Substitutions in a nanobody directed at a Bacillota anti-sigma factor antagonist

The nanobody covered a mostly helical surface of its target, an anti-sigma factor antagonist from Bacillota, where exposed hydrophobic side chains lay among serines and charged residues. All structures and effects on binding described here were computed rather than measured.

Target sequence: MENKIEYKILDDKIIVYFYGELSCSNVVKYRSLLNSILDKGNGSVYFDFSHTSFIDSSGIGLVLGRYNQLVNDHRKLFLANLTKTSYKVFELSGMFELMDYVEGVKE

Starting nanobody sequence: EVQLVESGGGLVQPGRSLTLSCAASGFTFEGSIFGWYRQAPGKQRELVAAIDDELSFVIDSVRGRFTISRDNAKNSIYLQMNSLRPEDTALYYCARMERVRYRGKLRHYWGQGTQVTVSS

Predicted complex (target, then binder):
Amino acid sequence: MENKIEYKILDDKIIVYFYGELSCSNVVKYRSLLNSILDKGNGSVYFDFSHTSFIDSSGIGLVLGRYNQLVNDHRKLFLANLTKTSYKVFELSGMFELMDYVEGVKE
Amino acid sequence: EVQLVESGGGLVQPGRSLTLSCAASGFTFEGSIFGWYRQAPGKQRELVAAIDDELSFVIDSVRGRFTISRDNAKNSIYLQMNSLRPEDTALYYCARMERVRYRGKLRHYWGQGTQVTVSS
Repeated sequence: MENKIEYKILDDKIIVYFYGELSCSNVVKYRSLLNSILDKGNGSVYFDFSHTSFIDSSGIGLVLGRYNQLVNDHRKLFLANLTKTSYKVFELSGMFELMDYVEGVKE
Repeated sequence: EVQLVESGGGLVQPGRSLTLSCAASGFTFEGSIFGWYRQAPGKQRELVAAIDDELSFVIDSVRGRFTISRDNAKNSIYLQMNSLRPEDTALYYCARMERVRYRGKLRHYWGQGTQVTVSS
């Protein structure tokens, strides 16, 4: 599976889809790309992980950095569609203390 | 009563190692989630590492240097800290974490903390 980001801008939300791995190999590149995507709207942001095969501590760091950016803009970040293993990584890392998990983000 | 007693802190030179221990009692140890947190002066308490029965996680700033482990037979949790740096200086807390019904959130039970100071 190719590592990539796709996104959709809907009425008052942005949905970002992460494909493949979210790890040290791509977080630097993804930081710039996400900054551009998030500036395309002012609403809540949803990160969809349904196609995400692997997340490490660098990936968690990327998500946390975007959370802090959005909080500064008074916007919310939601996490969606985590695999069982990825869910545990977010749970252990404490991310659910900051941002909500939702089941099924549909367009 | 949930009790968590940390030990193993101290004053060490940069580049050295310490092993922190946390003795746990008052609850069923198996199935629990545990973590190590630290709080430097004037800063908020932050997660350092966490472990459940299957997985462990460490924050990016300590990856490759710190390892969390557990020994179910001794009801104990450990943090192996290698290549210590002055910025690792903090009060280190052991925590038991319990899943609440929804949202993936965790309720925390805290130990008293053990001081780690990394200085020349």

Residues were numbered sequentially along each chain, without an antibody numbering scheme. Each round modified the running best, initially the starting nanobody.

Round 1 tested A50V/G104I. In CDR2, A50 rested against target L92, and in CDR3 the backbone of G104 hydrogen-bonded to target Y87. The variant scored below the running best. V50 still met L92 and I104 reached target F96, but the Y87 bond disappeared, as did the contact of binder F57 with L92 and the bonds from binder R63 to target S57 and S58. The branched side chains may have shifted the nanobody on its site.

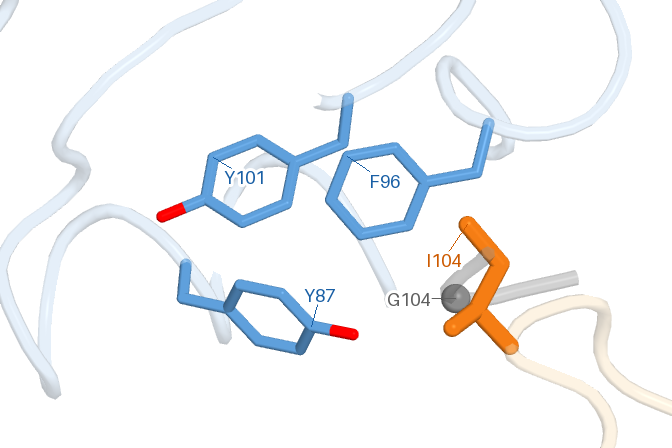
G104I beside target Y87, F96 and Y101, with the old side chain in gray, the new one in orange and target residues in blue. Here and below, any dashes link polar atoms that lie close in one sampled model; the text goes by what most predictions agree on, which may be fewer bonds.

Round 2 combined E54K/F57Q/L106N. In CDR2, E54 formed a salt bridge with target K88, and F57 lay across target S57, I60, V89, L92 and S93. In CDR3, L106 leaned on target E91 and bonded through its backbone to target E97. The combination was predicted to be strongly deleterious, and the complex could not be modelled reliably. Charge repulsion at K88 and lost hydrophobic packing were both plausible causes.

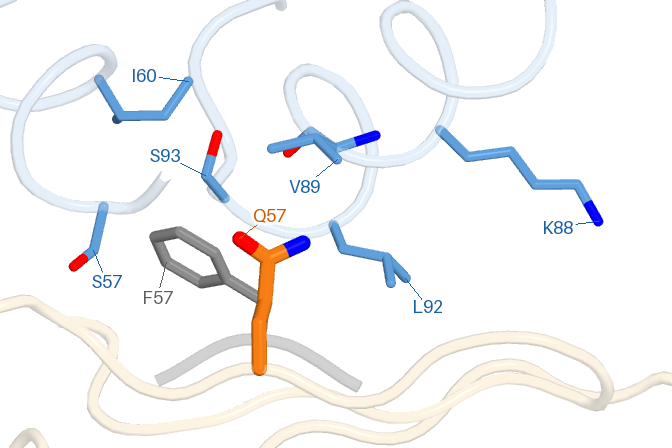
F57Q, overlaid on the earlier pose, with target S57, I60, V89, L92 and S93.

In round 3, L106H alone replaced the leucine adjoining target E91 and E97. It scored far below the running best. No dependable binding geometry emerged, suggesting that this version of CDR3 relied on the leucine to settle against the target.

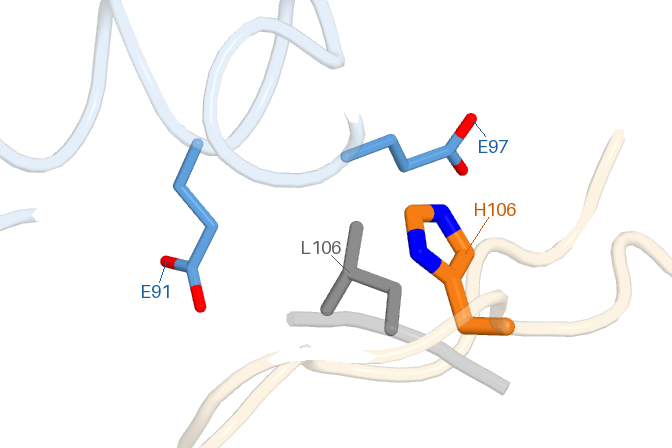
L106H with target E91 and E97.

Round 4 introduced L55Q/F57R/R99Y. L55 in CDR2 touched target K88, F57 covered the patch around target V89, and R99 in CDR3 formed a salt bridge with target E91. The predicted effect was severely deleterious, with the nanobody's placement left uncertain. Putting a charge on a largely nonpolar patch was probably costly, although the other two substitutions could also have contributed.

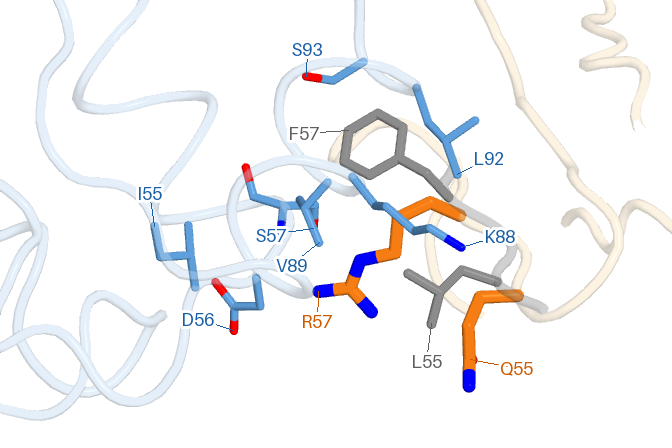
L55Q/F57R, overlaid on the earlier pose, with target S57, K88, V89 and L92.

Round 5 examined E54D/F57Y/R103L, altering the acid paired with target K88, the ring over target V89, and a CDR3 arginine that grazed target Y87. The set was predicted to be neutral and was not kept. D54 preserved the salt bridge, Y57 retained the ring's contacts except target I60, and L103 lay against target Y87 and Y101. An acid and an aromatic ring seemed to conserve the essential chemistry, though gains and losses might have cancelled.

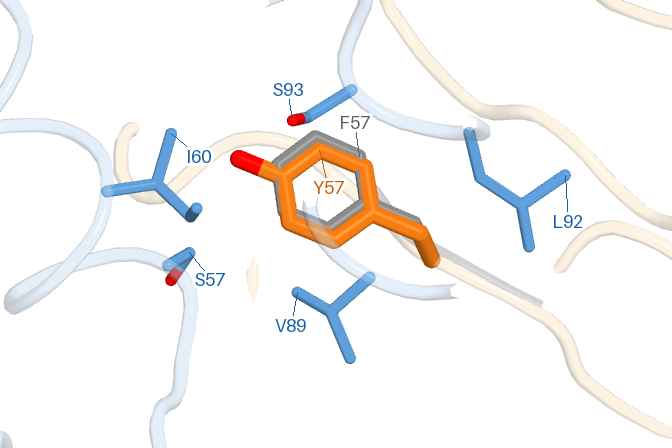
F57Y with target S57, I60, V89, L92 and S93.

In round 6, F57Q/V58H/K105Y changed the same ring and two peripheral residues: V58 in CDR2 brushed target S57, and K105 in CDR3 skimmed target F96, E97 and D100. This design scored far below the running best and had no well-defined pose. Loss of the extensively packed ring was the likeliest cause, but it was not isolated.

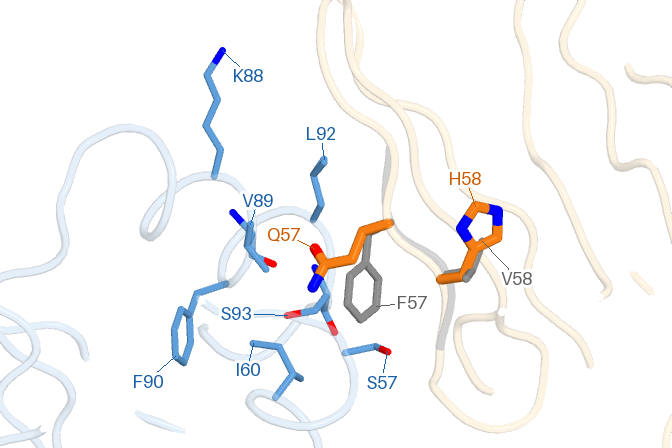
F57Q/V58H, overlaid on the earlier pose, with target S57, I60, V89 and L92.

Round 7 tried S56G/K105A/L106I. S56 in CDR2 made marginal contact with target L92, K105 lay loosely by target E97, and L106 pressed on target E91. Together the substitutions were predicted to be highly deleterious. New contacts could not be assigned, but glycine may have loosened CDR2, or the β-branched isoleucine may have disturbed the backbone bond to E97.

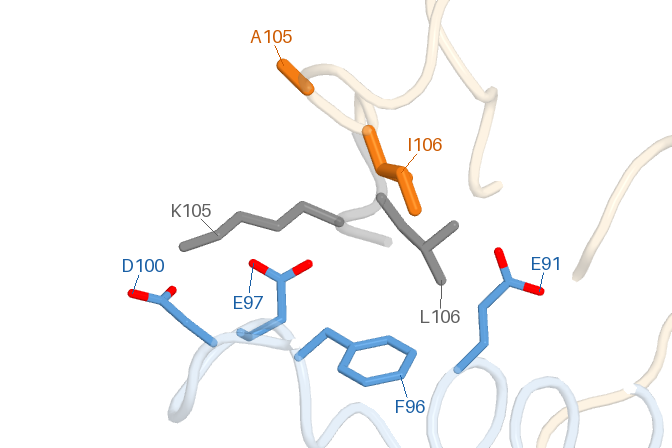
K105A/L106I, overlaid on the earlier pose, with target E91, F96, E97 and D100.

Round 8 made the single substitution L106K, placing a positive charge where leucine met target E91 and E97. The variant scored far below the running best and could not be positioned with confidence. Nearby acids were apparently not enough to make a flexible lysine a substitute for leucine's packing.

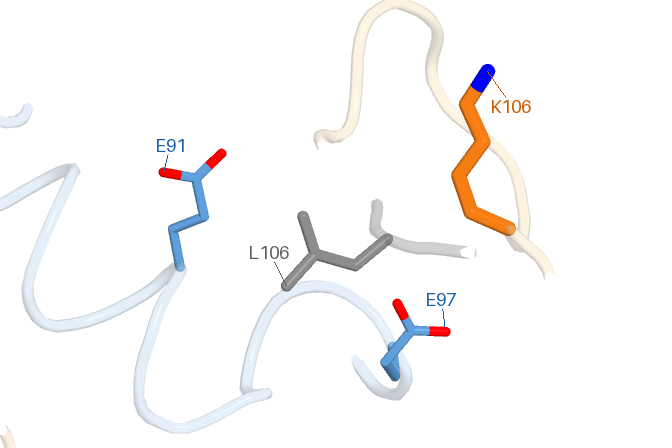
L106K, overlaid on the earlier pose, with target E91 and E97.

Round 9 paired K105N/H108Y in CDR3. K105 only grazed target F96, E97 and D100, and H108 had no persistent target contact. The pair was predicted to be deleterious. N105 gained a hydrogen bond to the F96 backbone, Y108 remained unengaged, and binder R63 lost its bond to target S58. These small changes did not clearly explain the result.

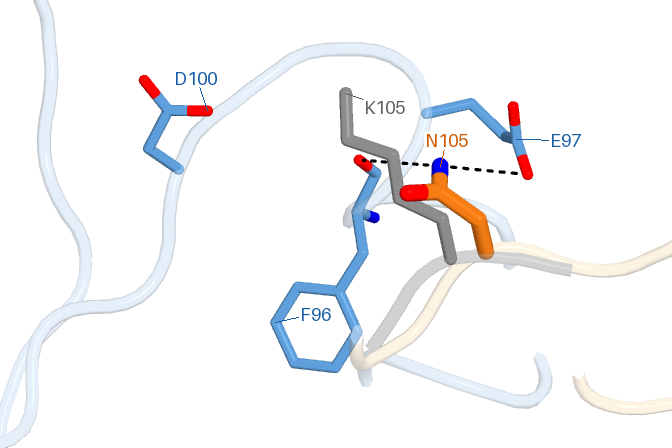
K105N with target F96, E97 and D100.

In round 10, I59H/K105G replaced a CDR2 isoleucine lightly touching target S57 and the lysine near target E97. The design scored below the running best, with no trustworthy model of the complex. Since neither original residue made much contact, an effect on loop conformation was plausible.

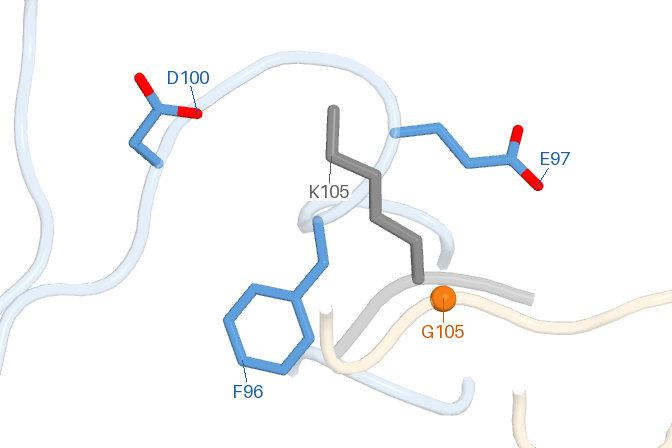
K105G with target F96, E97 and D100.

Round 11 tested G104Y/K105M, exchanging the glycine bonded to target Y87 and its loosely engaged neighbor. The prediction was strongly deleterious, and the binding mode was unresolved. Tyrosine may have been too large for this part of the loop, or loss of the lysine near the target's acids may have mattered.

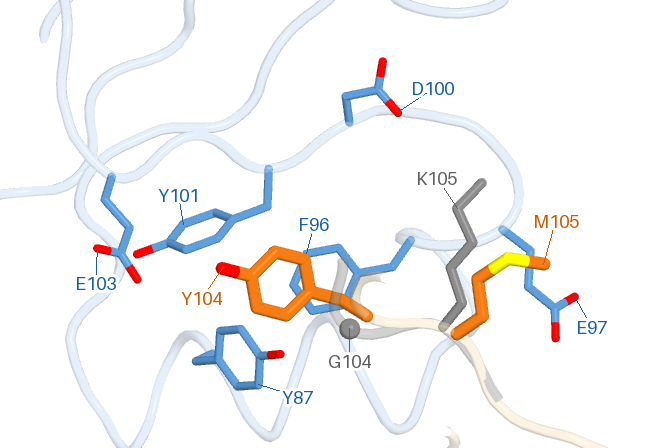
G104Y/K105M with target Y87, F96, E97, D100 and Y101.

Round 12 isolated L106N at the contact with target E91 and E97. It scored far below the running best, again without a reliable pose. The small polar amide presumably could not replace leucine's packing, and this substitution alone could have accounted for round 2.

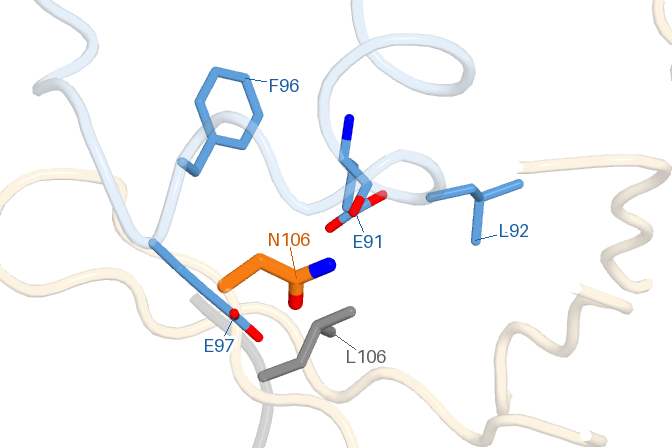
L106N with target E91, L92, F96 and E97.

In round 13, G104H added a side chain where only the backbone had engaged target Y87. The substitution was predicted to be beneficial and entered the running best. H104 hydrogen-bonded to Y87 and nestled against target Y87, F96 and Y101. Its compact, polar ring probably suited this aromatic cluster by providing both packing and a hydrogen bond, which isoleucine had not done in round 1.

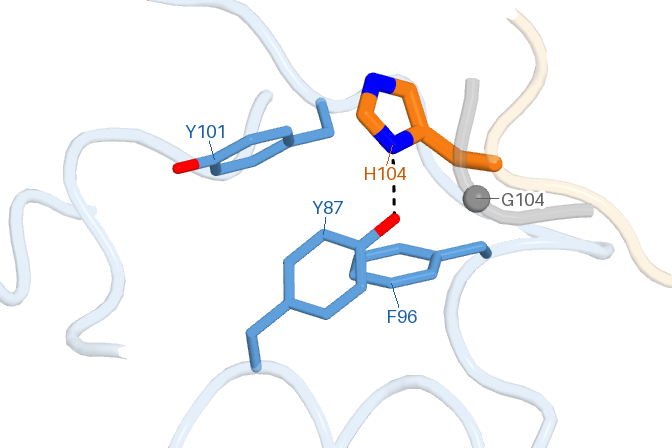
G104H with target Y87, F96 and Y101.

Round 14 applied L106H to the design carrying H104, in which the leucine still contacted target E91 and E97. The variant scored below the running best. H106 kept those contacts and added a hydrogen bond to E91, and binder K105 bonded to the backbone of target F96, but binder R99 no longer packed against E91. The added bonds apparently did not repay the disturbed packing.

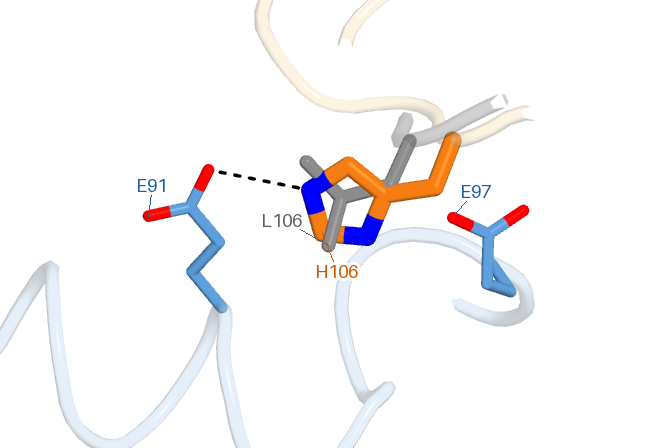
L106H with target E91 and E97.

Round 15 introduced F57V/R99G. F57 spanned the patch around target V89, while R99 paired with target E91 but also lay near the like charge of target K88. The changes were predicted to be strongly deleterious, and no convincing complex was obtained. Any relief of repulsion was probably outweighed by losing the ring, the salt bridge or both.

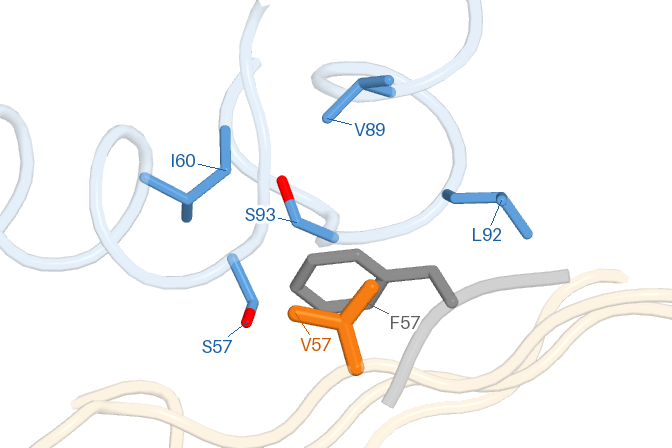
F57V with target S57, I60, V89, L92 and S93.

Round 16 combined L55M/H108F. L55 rested on target K88, and H108 now lightly touched target E97. The variant scored above the running best and replaced it. M55 reached both K88 and target L92, while F108 lay against E97. Binder I33, D60 and K105 also gained contacts with target E91, S58 and F96, respectively. Fuller packing was the likely benefit, though neither substitution was tested separately.

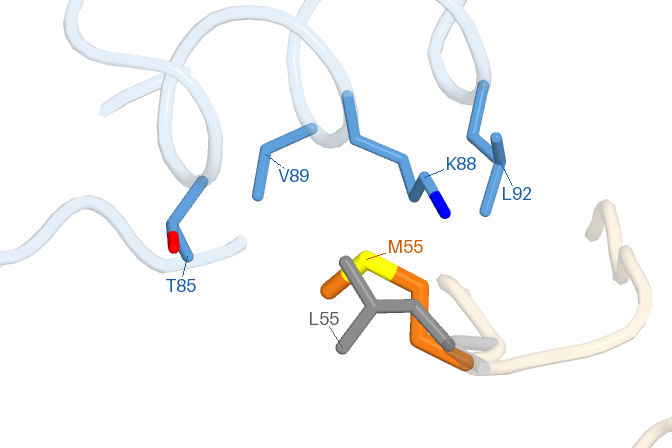
L55M with target T85, K88, V89 and L92.

Round 17 examined S56A/M97R/L106H. S56 brushed target L92, binder M97 in CDR3 had no lasting target contact, and L106 adjoined target E91 and E97. The set was predicted to be beneficial and was retained. A56 remained peripheral, whereas R97 packed against L92 and hydrogen-bonded to the backbones of E91 and L92. H106 made the same contacts as in round 14, and binder D52 came near the like charge of E91. The arginine's backbone bonds may have offset the histidine's cost or helped accommodate it, but the three contributions were not separated.

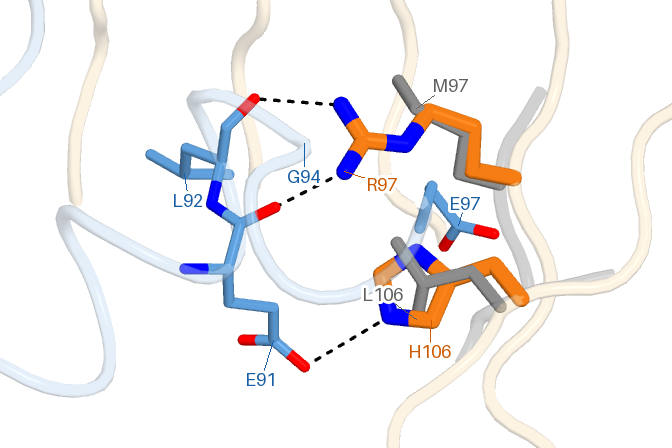
M97R/L106H with target E91, L92, G94 and E97.

The best design overall carried L55M/S56A/M97R/G104H/L106H/H108F. It scored far above the starting nanobody, and its interface was predicted with confidence.

Final nanobody sequence: EVQLVESGGGLVQPGRSLTLSCAASGFTFEGSIFGWYRQAPGKQRELVAAIDDEMAFVIDSVRGRFTISRDNAKNSIYLQMNSLRPEDTALYYCARRERVRYRHKHRFYWGQGTQVTVSS

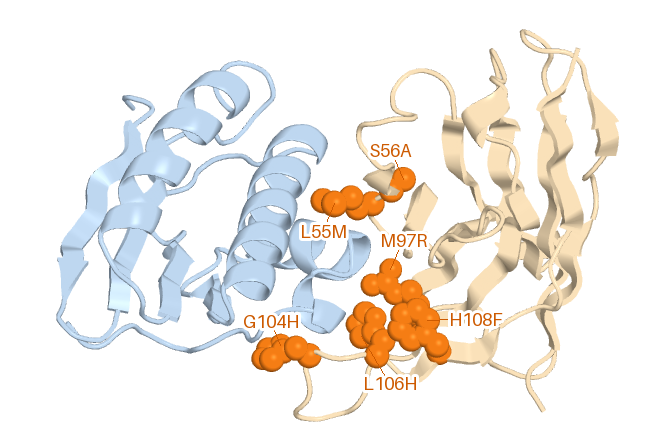
The final complex, with the target in pale blue, the nanobody in pale orange and side chains differing from the start as orange spheres.

Overall, the predictions favored an aromatic residue at binder position 57 over target V89, L92 and S93, supported by nonpolar side chains at binder positions 33, 47, 50 and 55. Complementary charges surrounded this core: binder D52 and E54 met target K88, binder R99 met target E91, and framework R63 met target D56 while joining framework D60 in bonding to target S57 and S58. In CDR3, histidine at 104 against the target's aromatic cluster was the only gain traced to a single substitution. An arginine at 97 reaching the target backbone and a phenylalanine at 108 were each favored within a combination.

The predictions disfavored every design that placed a nonaromatic residue at binder position 57 or replaced binder R99 or K105, although those changes always came with others. Position 106 depended on context: leucine was the safer choice, asparagine and lysine were heavily penalized, and histidine was favored only in the design that also gained S56A/M97R. An extra hydrogen bond or a nearby opposite charge did not by itself improve predicted binding, so the models favored adding such interactions while preserving the existing packing.